# Designing a minibinder against pyridoxamine 5'-phosphate oxidase

The target is a Chloroflexota protein annotated as pyridoxamine 5'-phosphate oxidase, possibly a single domain of it. Its site has two parts. One runs from Ser50 in a strand through loop residues Arg51, Leu52 and Ala53 to helical Gln54 and Gln57. The other comprises helical Pro117, Tyr118 and Thr120, loop residues Phe121, Pro122 and Asp123, and Phe124 in a strand.

Target sequence: MDSQLAAKLAQLIRSTRRASLGTLQNGGPFVSMILIAPSADLCNYYMHISRLAQHTQDITADPRVGLLFMEKDDGSADPQQLSRVSITGRAFEASSGDLDYSQAQSLYLERYPASAPYFTFPDFRLFRIKAEAGRFVAGFAKAINLTVEDLKQASQT

Starting binder sequence: GSEEKAVDTFVEQAELMVAKGFSEEEVDALANYIKFILDEMVDDRAAFLARFYRRVEAGGSEKSRELVEKIKERLR

The predicted pose of the binder on its target:
């Protein structure tokens, strides 16, 4: 992946706070909005979500997920020229006993400080989405399939 | 079902807050969480809230009443 595409990909992911989440509800698609916090290498994505929410119940039954990040549309350009990336992966609850839990919590709260009270709520749980593949569309005729290694390369820009 | 689990969850959280003390930010967070669940899965909002308030107030403390009043104010 060339360095300009890598930089655009990293900027799109890092600048996006609200992402679309796809989950499997009884084998069918369900789509919701989440606050997303990417890891430094762009290979893991954190969300802090309620056990009462449908997407949390879906993930507990089937961990397969998709994420969609879209460039903001201010209405000034052809919407099909706007960049977007789809990431597929699997979501698992991060255990509070895991060595990396406090790092993930800090990363999330650094980005979303107003969410701190929800970490005192027992039914809110931190989930980690581990990326497996993706597809980046940077504009017309600028589409590439992504491996985990491509995400890591993009993270170094 | 789901509404009963949600009332139980909110009562448990409110009781923890009463026992430990609570900030305005924690009250805001609980109120916002209740609003989200009311929108997502509750048919009779008034009945749901009445059950929640009654169960929290059954704790009998001034802090329980204070928390209920602060939640009511945010949900009006």
């Amino acid at each position: 992946m060339d360095s300009q595409l890598a930089a655009k990909l990293a900027q799109l992911i890092r600048s996006t706070r609200r992402a679309s989440l796809g989950t499997l509800q009884n084998g069918g698609p369900f789509v919701s909005m989440i606050l997303i916090a990417p890891s430094a290498d762009l290979c893991n994505y954190y969300m802090h979500i309620s056990r009462l929410a449908q997407h949390t119940q879906d993930i507990t039954a089937d961990p397969r997920v998709g994420l969609l990040f879209m460039e903001k549309d201010d209405g000034s350009a052809d919407p099909q020229q706007l960049s977007r990336v789809s990431i597929t992966g699997r979501a698992f609850e991060a255990s509070s006993g895991d060595l990396d839990y406090s790092q993930a919590q800090s990363l999330y709260l650094e980005r979303y400080p107003a969410s701190a009270p929800y970490f005192t709520f027992p039914d809110f749980r931190l989930f980690r989405i581990k990326a497996e593949a993706g597809r980046f569309v940077a504009g017309f005729a600028k589409a590439i399939n992504l491996t985990v290694e491509d995400l890591k390369q993009a993270s170094q820009t | 079902g789901s509404e009963e689990k949600a009332v139980d969850t909110f009562v448990e959280q409110a009781e923890l807050m009463v026992a430990k003390g609570f900030s305005e930010e924690e009250v805001d967070a609980l109120a916002n969480y209740i609003k989200f669940i009311l929108d997502e899965m509750v048919d009779d909002r008034a009945a749901f809230l009445a059950r929640f308030y009654r169960r929290v107030e059954a704790g009998g403390s001034e802090k329980s009443r204070e928390l209920v009043e602060k939640i009511k104010e945010r949900l009006r």

The 76-residue binder meets the site with its first two helices. All structures and outcomes here are model predictions, not experimental results. Each mutant is built from and compared with the current lead, the best design so far. Mutations are always in the binder.

## Mutant 1

Q: Binder Glu26 grazes target Pro117, Thr120 and Phe121. Binder Tyr33 hydrogen-bonds to target Ser50 and Asp123 and lies against Leu52, Phe121 and Phe124. Both are in helix 2. What does E26D+Y33I do?

A: It is predicted to weaken binding greatly. Asp26 only skims target Pro117 and Phe121, while Ile33 retains just Phe121 and Phe124. Isoleucine cannot form the side-chain hydrogen bonds, a likely cost, though the mutations are not separated.

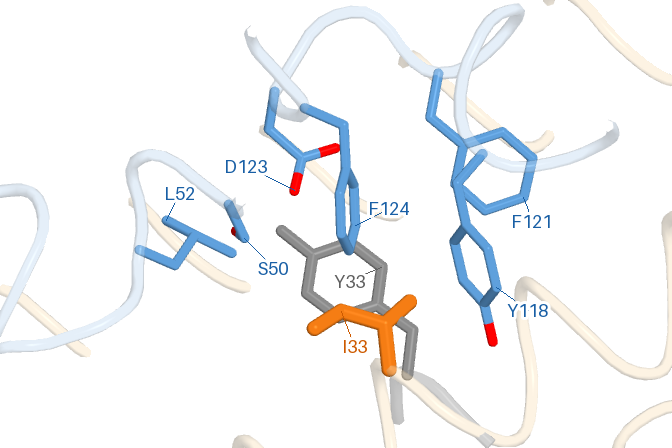
Y33I near target Ser50, Phe121, Asp123 and Phe124, with the old side chain gray, the new one orange and target residues blue. The close-ups each come from a single predicted structure, whose polar contacts are dashed; the discussion ignores those that don't recur across predictions.

## Mutant 2

Q: Binder Ser2, in helix 1, has no lasting target contact, and Glu25, in helix 2, brushes target Pro117. How does S2R+E25A fare?

A: The modelled interface improves, and this becomes the current lead. Arg2 lightly reaches target Leu52 and Gln54, and Ala25 still brushes Pro117. Such faint contacts do not explain the gain or show which mutation supplies it.

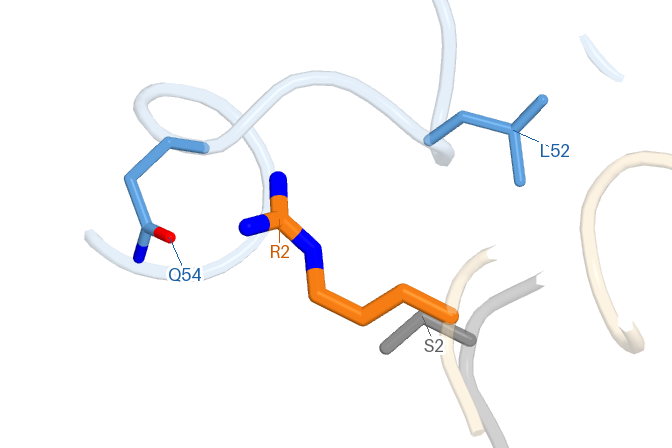
S2R beside target Leu52 and Gln54.

## Mutant 3

Q: Binder Gln13, in helix 1, rests against target Phe121. What follows from Q13Y?

A: This mutation is predicted to be very harmful. Tyr13 adds contact with target Pro122 and hydrogen bonds to Asp123, but binder Thr9, Leu16 and Leu30 lose Asp123, Pro122 and Phe121, respectively. The large ring probably makes its contacts at its neighbours' expense.

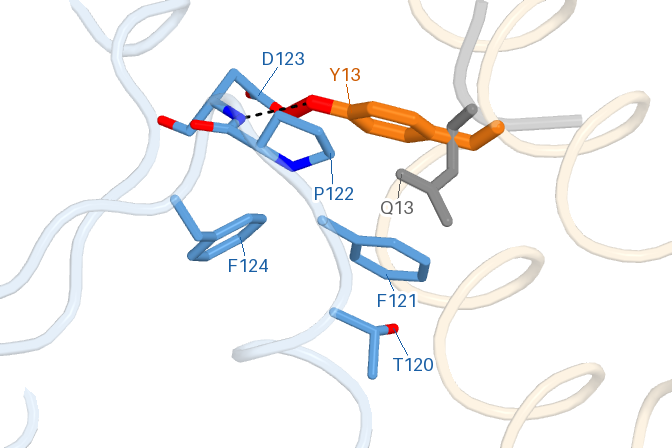
Q13Y beside target Phe121, Pro122 and Asp123.

## Mutant 4

Q: Binder Arg2 grazes target Leu52 and Gln54, Ala6 in helix 1 grazes Leu52, and Ala25 grazes Pro117. What is expected of R2M+A6R+A25F?

A: The modelled interface deteriorates sharply. Met2 skims target Gln57, Arg6 meets Leu52, and Phe25 covers Ala114 and Pro117. Meanwhile, binder Ala29 loses target Phe121 and binder Tyr33 loses Leu52, suggesting that added bulk unseats helix 2.

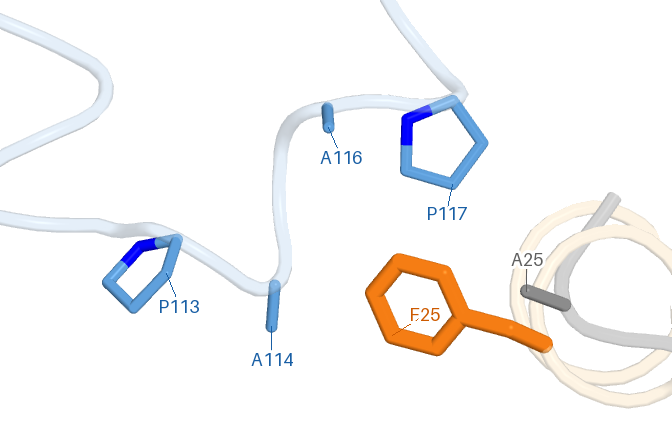
A25F beside target Ala114 and Pro117.

## Mutant 5

Q: Binder Leu16, in helix 1, sits against target Pro122, and Tyr33 hydrogen-bonds to target Ser50 and Asp123. How does L16W+Y33F compare?

A: The pair is predicted to diminish binding. Trp16 trades target Pro122 for Thr120. Phe33 keeps the ring's packing but lacks the hydroxyl that made the hydrogen bonds. Either loss could be responsible.

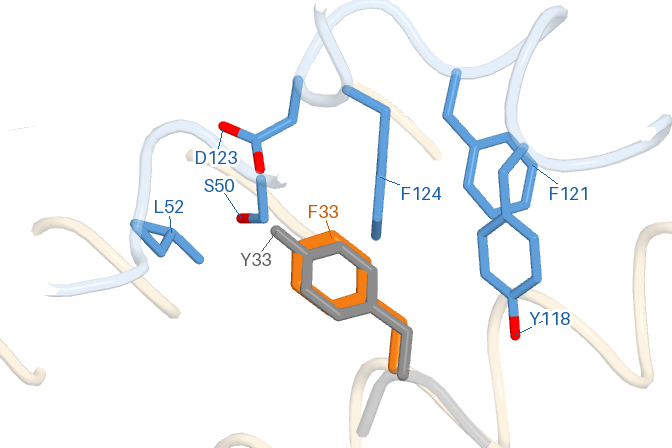
Y33F among target Ser50, Leu52, Phe121, Asp123 and Phe124.

## Mutant 6

Q: In helix 1, binder Ala6 brushes target Leu52, and Thr9 contacts Leu52 and Asp123. What does A6S+T9V do?

A: It is predicted to be harmful. Both new residues keep the same partners, so the contacts offer little explanation. Valine may suit charged target Asp123 less well than threonine, or serine may make the helix less stable.

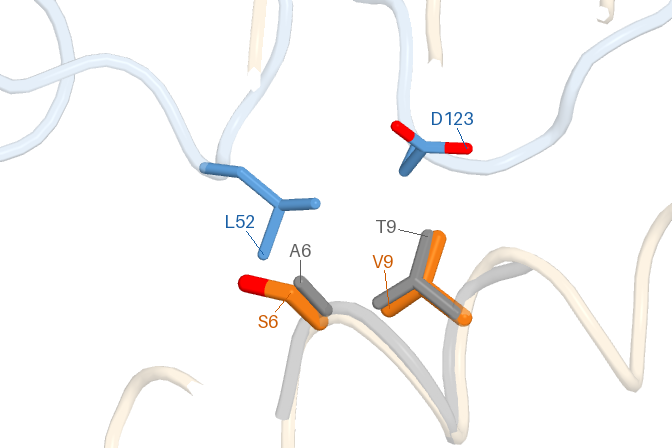
A6S and T9V near target Leu52 and Asp123.

## Mutant 7

Q: Binder Leu16 contacts target Pro122. Binder Ala29, in helix 2, nestles against target Pro117, Tyr118 and Phe121, with a backbone hydrogen bond to Tyr118. What happens with L16M+A29Y?

A: Predicted binding weakens drastically, and the binder can no longer be placed reliably. Tyrosine probably cannot fit where alanine sits so close to the target, although Met16 may contribute.

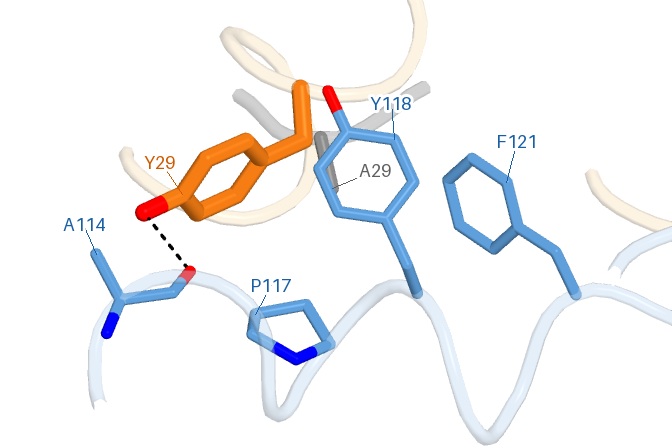
A29Y near target Pro117, Tyr118 and Phe121.

## Mutant 8

Q: Binder Gln13 rests against target Phe121. What follows from Q13T?

A: This mutation is predicted to strengthen binding and joins the current lead. Thr13 contacts both target Phe121 and Pro122. Binder Glu12 also reaches Pro122, and binder Tyr33 regains packing with Asp123. A compact side chain seems to let the loop settle closer.

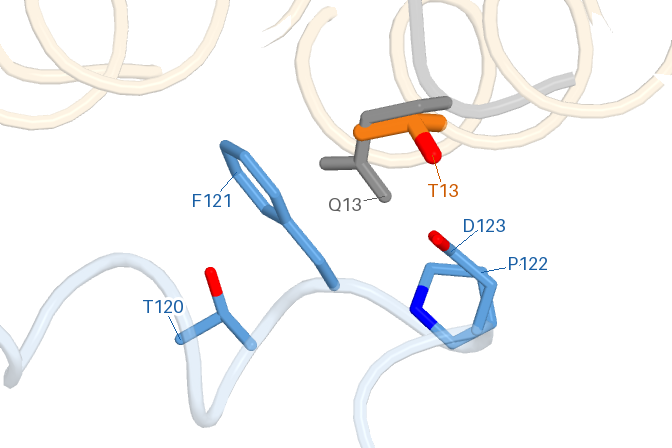
Q13T beside target Phe121 and Pro122.

## Mutant 9

Q: Binder Asn32, in helix 2, skims target Tyr118, while Ser64, in helix 4, makes no regular target contact. How does N32R+S64A fare?

A: It is predicted to be harmless, with no clear gain, and is not kept. Arg32 still only skims target Tyr118, and Ala64 remains out of contact. Both positions appear peripheral.

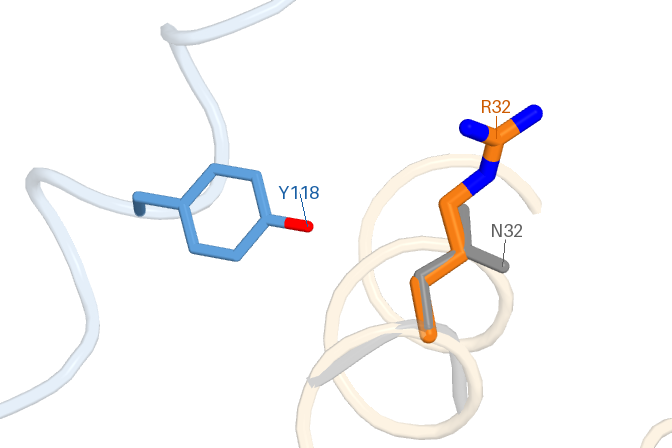
N32R beside target Tyr118.

## Mutant 10

Q: In helix 2, binder Glu26 now lies against target Pro117, and Ile37 against Leu52. What is expected of E26K+I37L?

A: The modelled interface deteriorates. Lys26 shifts to target Thr120, Leu37 only grazes Leu52, and binder Tyr33 loses packing with Ser50. Leucine's different branching may fit less snugly, but the charge reversal could also matter.

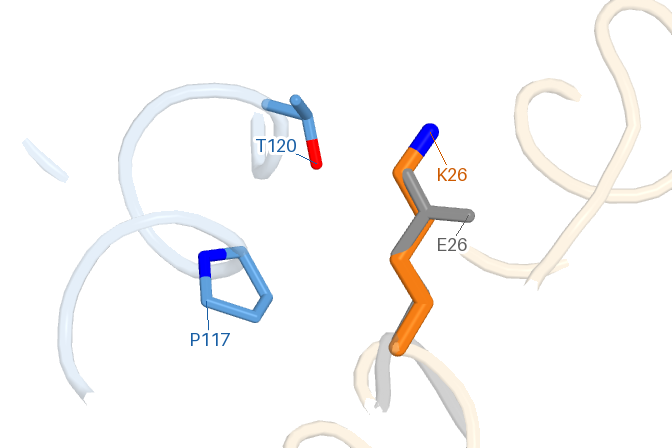
E26K near target Pro117 and Thr120.

## Mutant 11

Q: Binder Thr13 contacts target Phe121 and Pro122, and Ala25 brushes Pro117. What does T13N+A25L do?

A: It is predicted to weaken binding. Asn13 keeps target Phe121 and hydrogen-bonds to Asp123, but both it and binder Glu12 lose Pro122. Leu25 adds no contact. As with Tyr13, bonding to Asp123 seems a poor substitute for close packing on the loop.

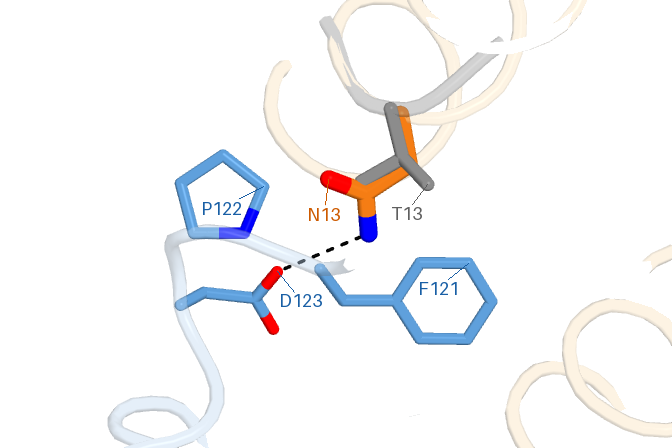
T13N beside target Phe121, Pro122 and Asp123.

## Mutant 12

Q: Binder Arg2 lightly contacts target Leu52, and Glu26 lies against Pro117. How does R2S+E26R compare?

A: Binding is predicted to diminish. Ser2 falls out of contact, Arg26 moves to target Thr120, and binder Tyr33 trades packing with Ser50 for Tyr118. The resemblance to Lys26 suggests that a long, positive side chain fits poorly here, though neither is tested alone.

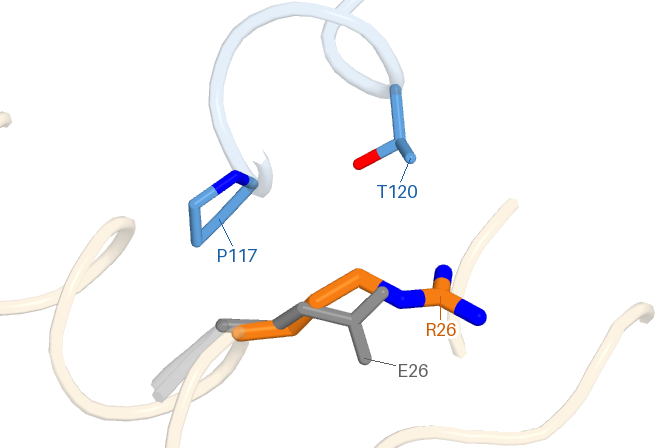
E26R near target Pro117 and Thr120.

## Mutant 13

Q: Binder Lys5, in helix 1, contacts target Leu52, and Glu26 contacts Pro117. Binder Tyr33 hydrogen-bonds to target Ser50 and Asp123 amid Leu52, Phe121 and Phe124. What happens with K5D+E26Q+Y33H?

A: The combination is predicted to boost binding and becomes the current lead. Asp5 forms a salt bridge with target Arg51, and Gln26 hydrogen-bonds to Thr120. The smaller His33 preserves the bonds to Ser50 and Asp123 while packing only against Phe124.

Elsewhere, binder Arg2 and Thr9 gain hydrogen bonds to target Gln54 and Arg51, respectively, and binder Phe10 meets Leu52. Better polar matching is a plausible reason, but no single mutation can be credited.

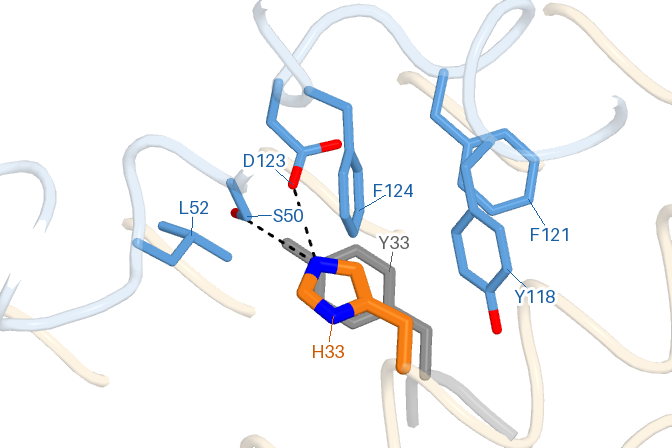
Y33H among target Ser50, Asp123 and Phe124.

## Mutant 14

Q: Binder Ala25 brushes target Pro117, and Ala29 nestles against Pro117, Tyr118 and Phe121. How does A25I+A29W fare?

A: It is predicted to be highly harmful. Ile25 loses contact, while Trp29 keeps its neighbours but loses the backbone hydrogen bond to target Tyr118. Binder Gln26, Leu30 and His33 also lose interactions, as though the large ring wedges helix 2 away.

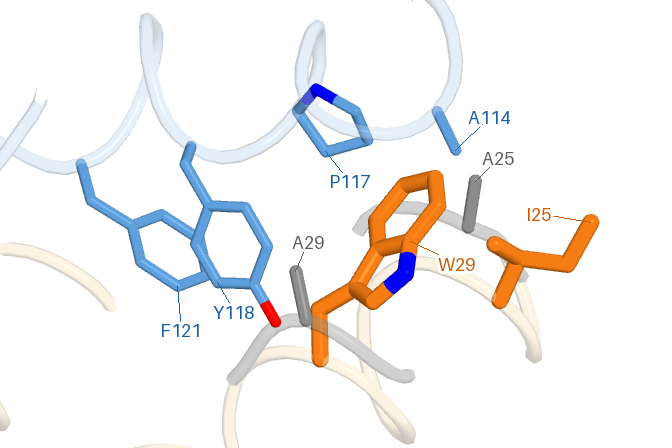
A25I and A29W near target Pro117, Tyr118 and Phe121.

## Mutant 15

Q: Binder Phe36, in helix 2, grazes target Ala53. What follows from F36Y?

A: Predicted binding is essentially unchanged, so the current lead stays. Tyr36 grazes target Ala53 too, and its hydroxyl finds no partner. Binder Asp5 loses its salt bridge to target Arg51 without evident cost.

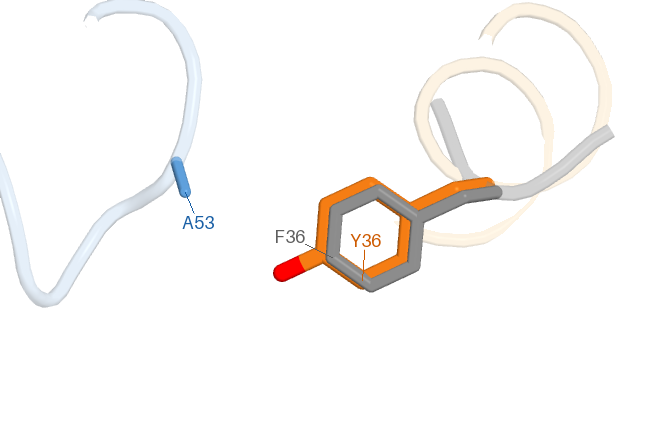
F36Y beside target Ala53.

## Mutant 16

Q: Binder Asp5 pairs with target Arg51, Leu30 in helix 2 contacts Phe121, and Asn32 skims Tyr118. What is expected of D5T+L30F+N32L?

A: The modelled interface is about as good as before, and the mutant is not adopted. Thr5 only brushes target Arg51 and Leu52, while Phe30 and Leu32 keep the same partners. Binder His33 loses its bond to target Ser50. That bond and the salt bridge may be dispensable, unless another change compensates.

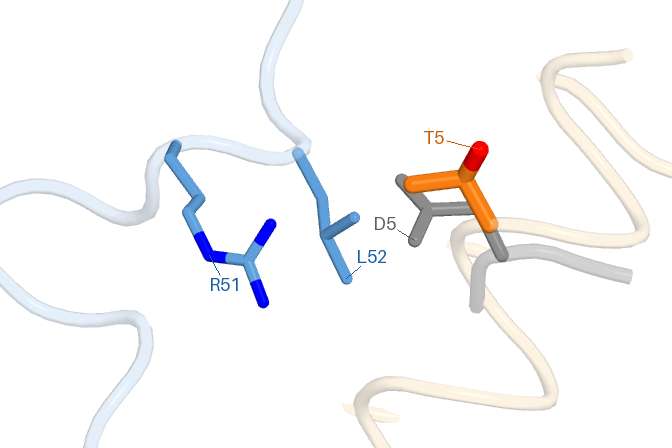
D5T near target Arg51 and Leu52.

## Mutant 17

Q: Binder Ala6 now lies against target Leu52, Leu16 contacts Pro122, and Ala25 brushes Pro117. What does A6P+L16Y+A25K do?

A: It is predicted to diminish binding severely. Pro6 and Lys25 keep their partners, but Tyr16 leaves target Pro122 and merely skims Thr120. Target Arg51 swaps binder Asp5 and Thr9 for Glu4 and Glu12. Proline may distort helix 1, and losing Pro122 could add to the cost.

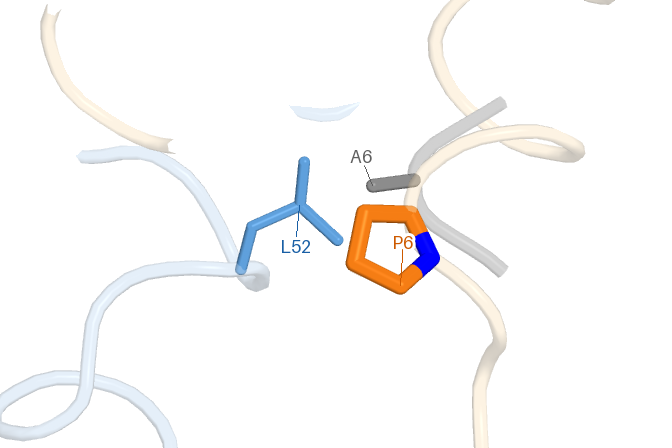
A6P beside target Leu52.

## Mutant 18

Q: In helix 1, binder Phe10 contacts target Leu52 and Glu12 contacts Pro122. Binder Leu30 rests against target Phe121. How does F10W+E12R+L30N compare?

A: The modelled interface deteriorates badly. Trp10 loses target Leu52, although Arg12 and Asn30 keep their partners. Hydrogen bonds from binder Arg2 to target Gln54 and binder His33 to target Ser50 disappear. Tryptophan may be too large, and polar asparagine probably suits Phe121 poorly.

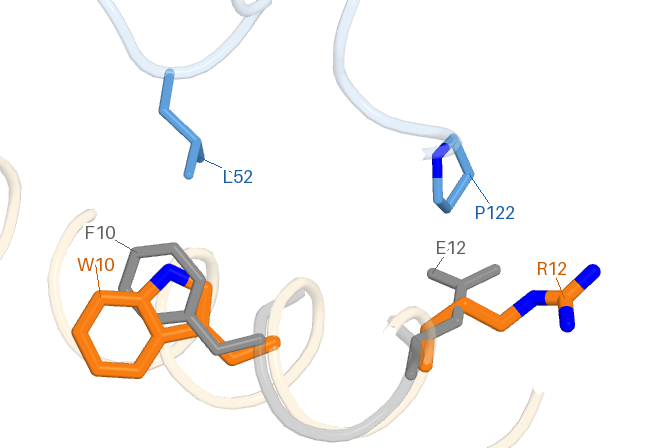
F10W and E12R near target Leu52 and Pro122.

## Mutant 19

Q: Binder Arg2 hydrogen-bonds to target Gln54 and the backbone of Leu52. What happens with R2P?

A: It is predicted to be harmless but no better, and is not kept. Pro2 has no lasting target contact, so arginine's bonds appear to contribute little. Proline is also more easily accommodated at a helix's start than further in.

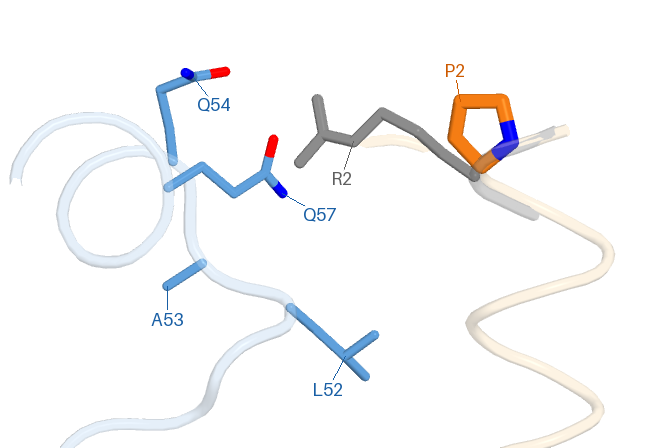
R2P near target Leu52 and Gln54.

## The final design

The best design is mutant 13, carrying S2R+K5D+Q13T+E25A+E26Q+Y33H. It is predicted to bind far better than the starting design, and its interface is modelled with confidence.

Final binder sequence: GREEDAVDTFVETAELMVAKGFSEAQVDALANHIKFILDEMVDDRAAFLARFYRRVEAGGSEKSRELVEKIKERLR

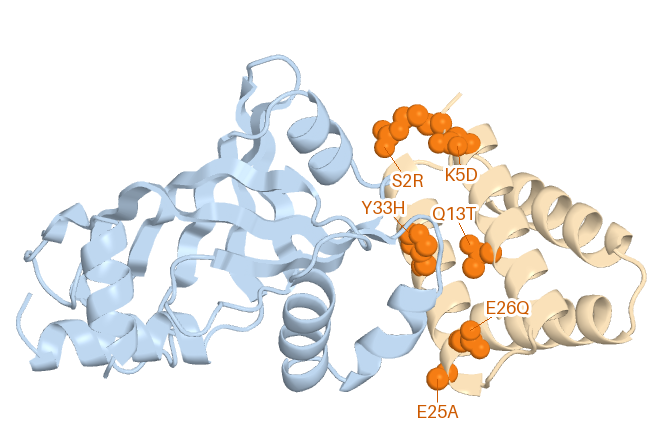
The final complex, with the target pale blue, the binder pale orange and side chains that differ from the start as orange spheres.

## What this target wants from a binder

The predictions favor close packing around target Phe121 and Pro122. Compact threonine suits binder position 13, the only gain traced to one mutation. Leucine is preferred at 16, and position 30 appears to need a hydrophobic residue, either leucine or phenylalanine. Alanine at 29 lets helix 2 approach target Pro117 and Tyr118, with alanine also favored at 25.

Around target Leu52, the predictions favor binder Ala6, Thr9, Phe10 and Ile37. At 33 they favor a ring able to hydrogen-bond to target Asp123 and Ser50, such as histidine or tyrosine. Neutral glutamine at 26 offers a partner for target Thr120. Binder Arg2 and Asp5 add polar contacts but seem replaceable, and positions 32, 36 and 64 tolerate the changes tried.

The predictions disfavor large aromatic residues at binder positions 13, 16 and 29, bulk at 25, positive charge at 26, a nonpolar side chain at 33 and proline within helix 1. Most of these lessons come from combined mutations and remain inferences. Overall, the modelled site rewards a close fit more consistently than extra hydrogen bonds or larger side chains.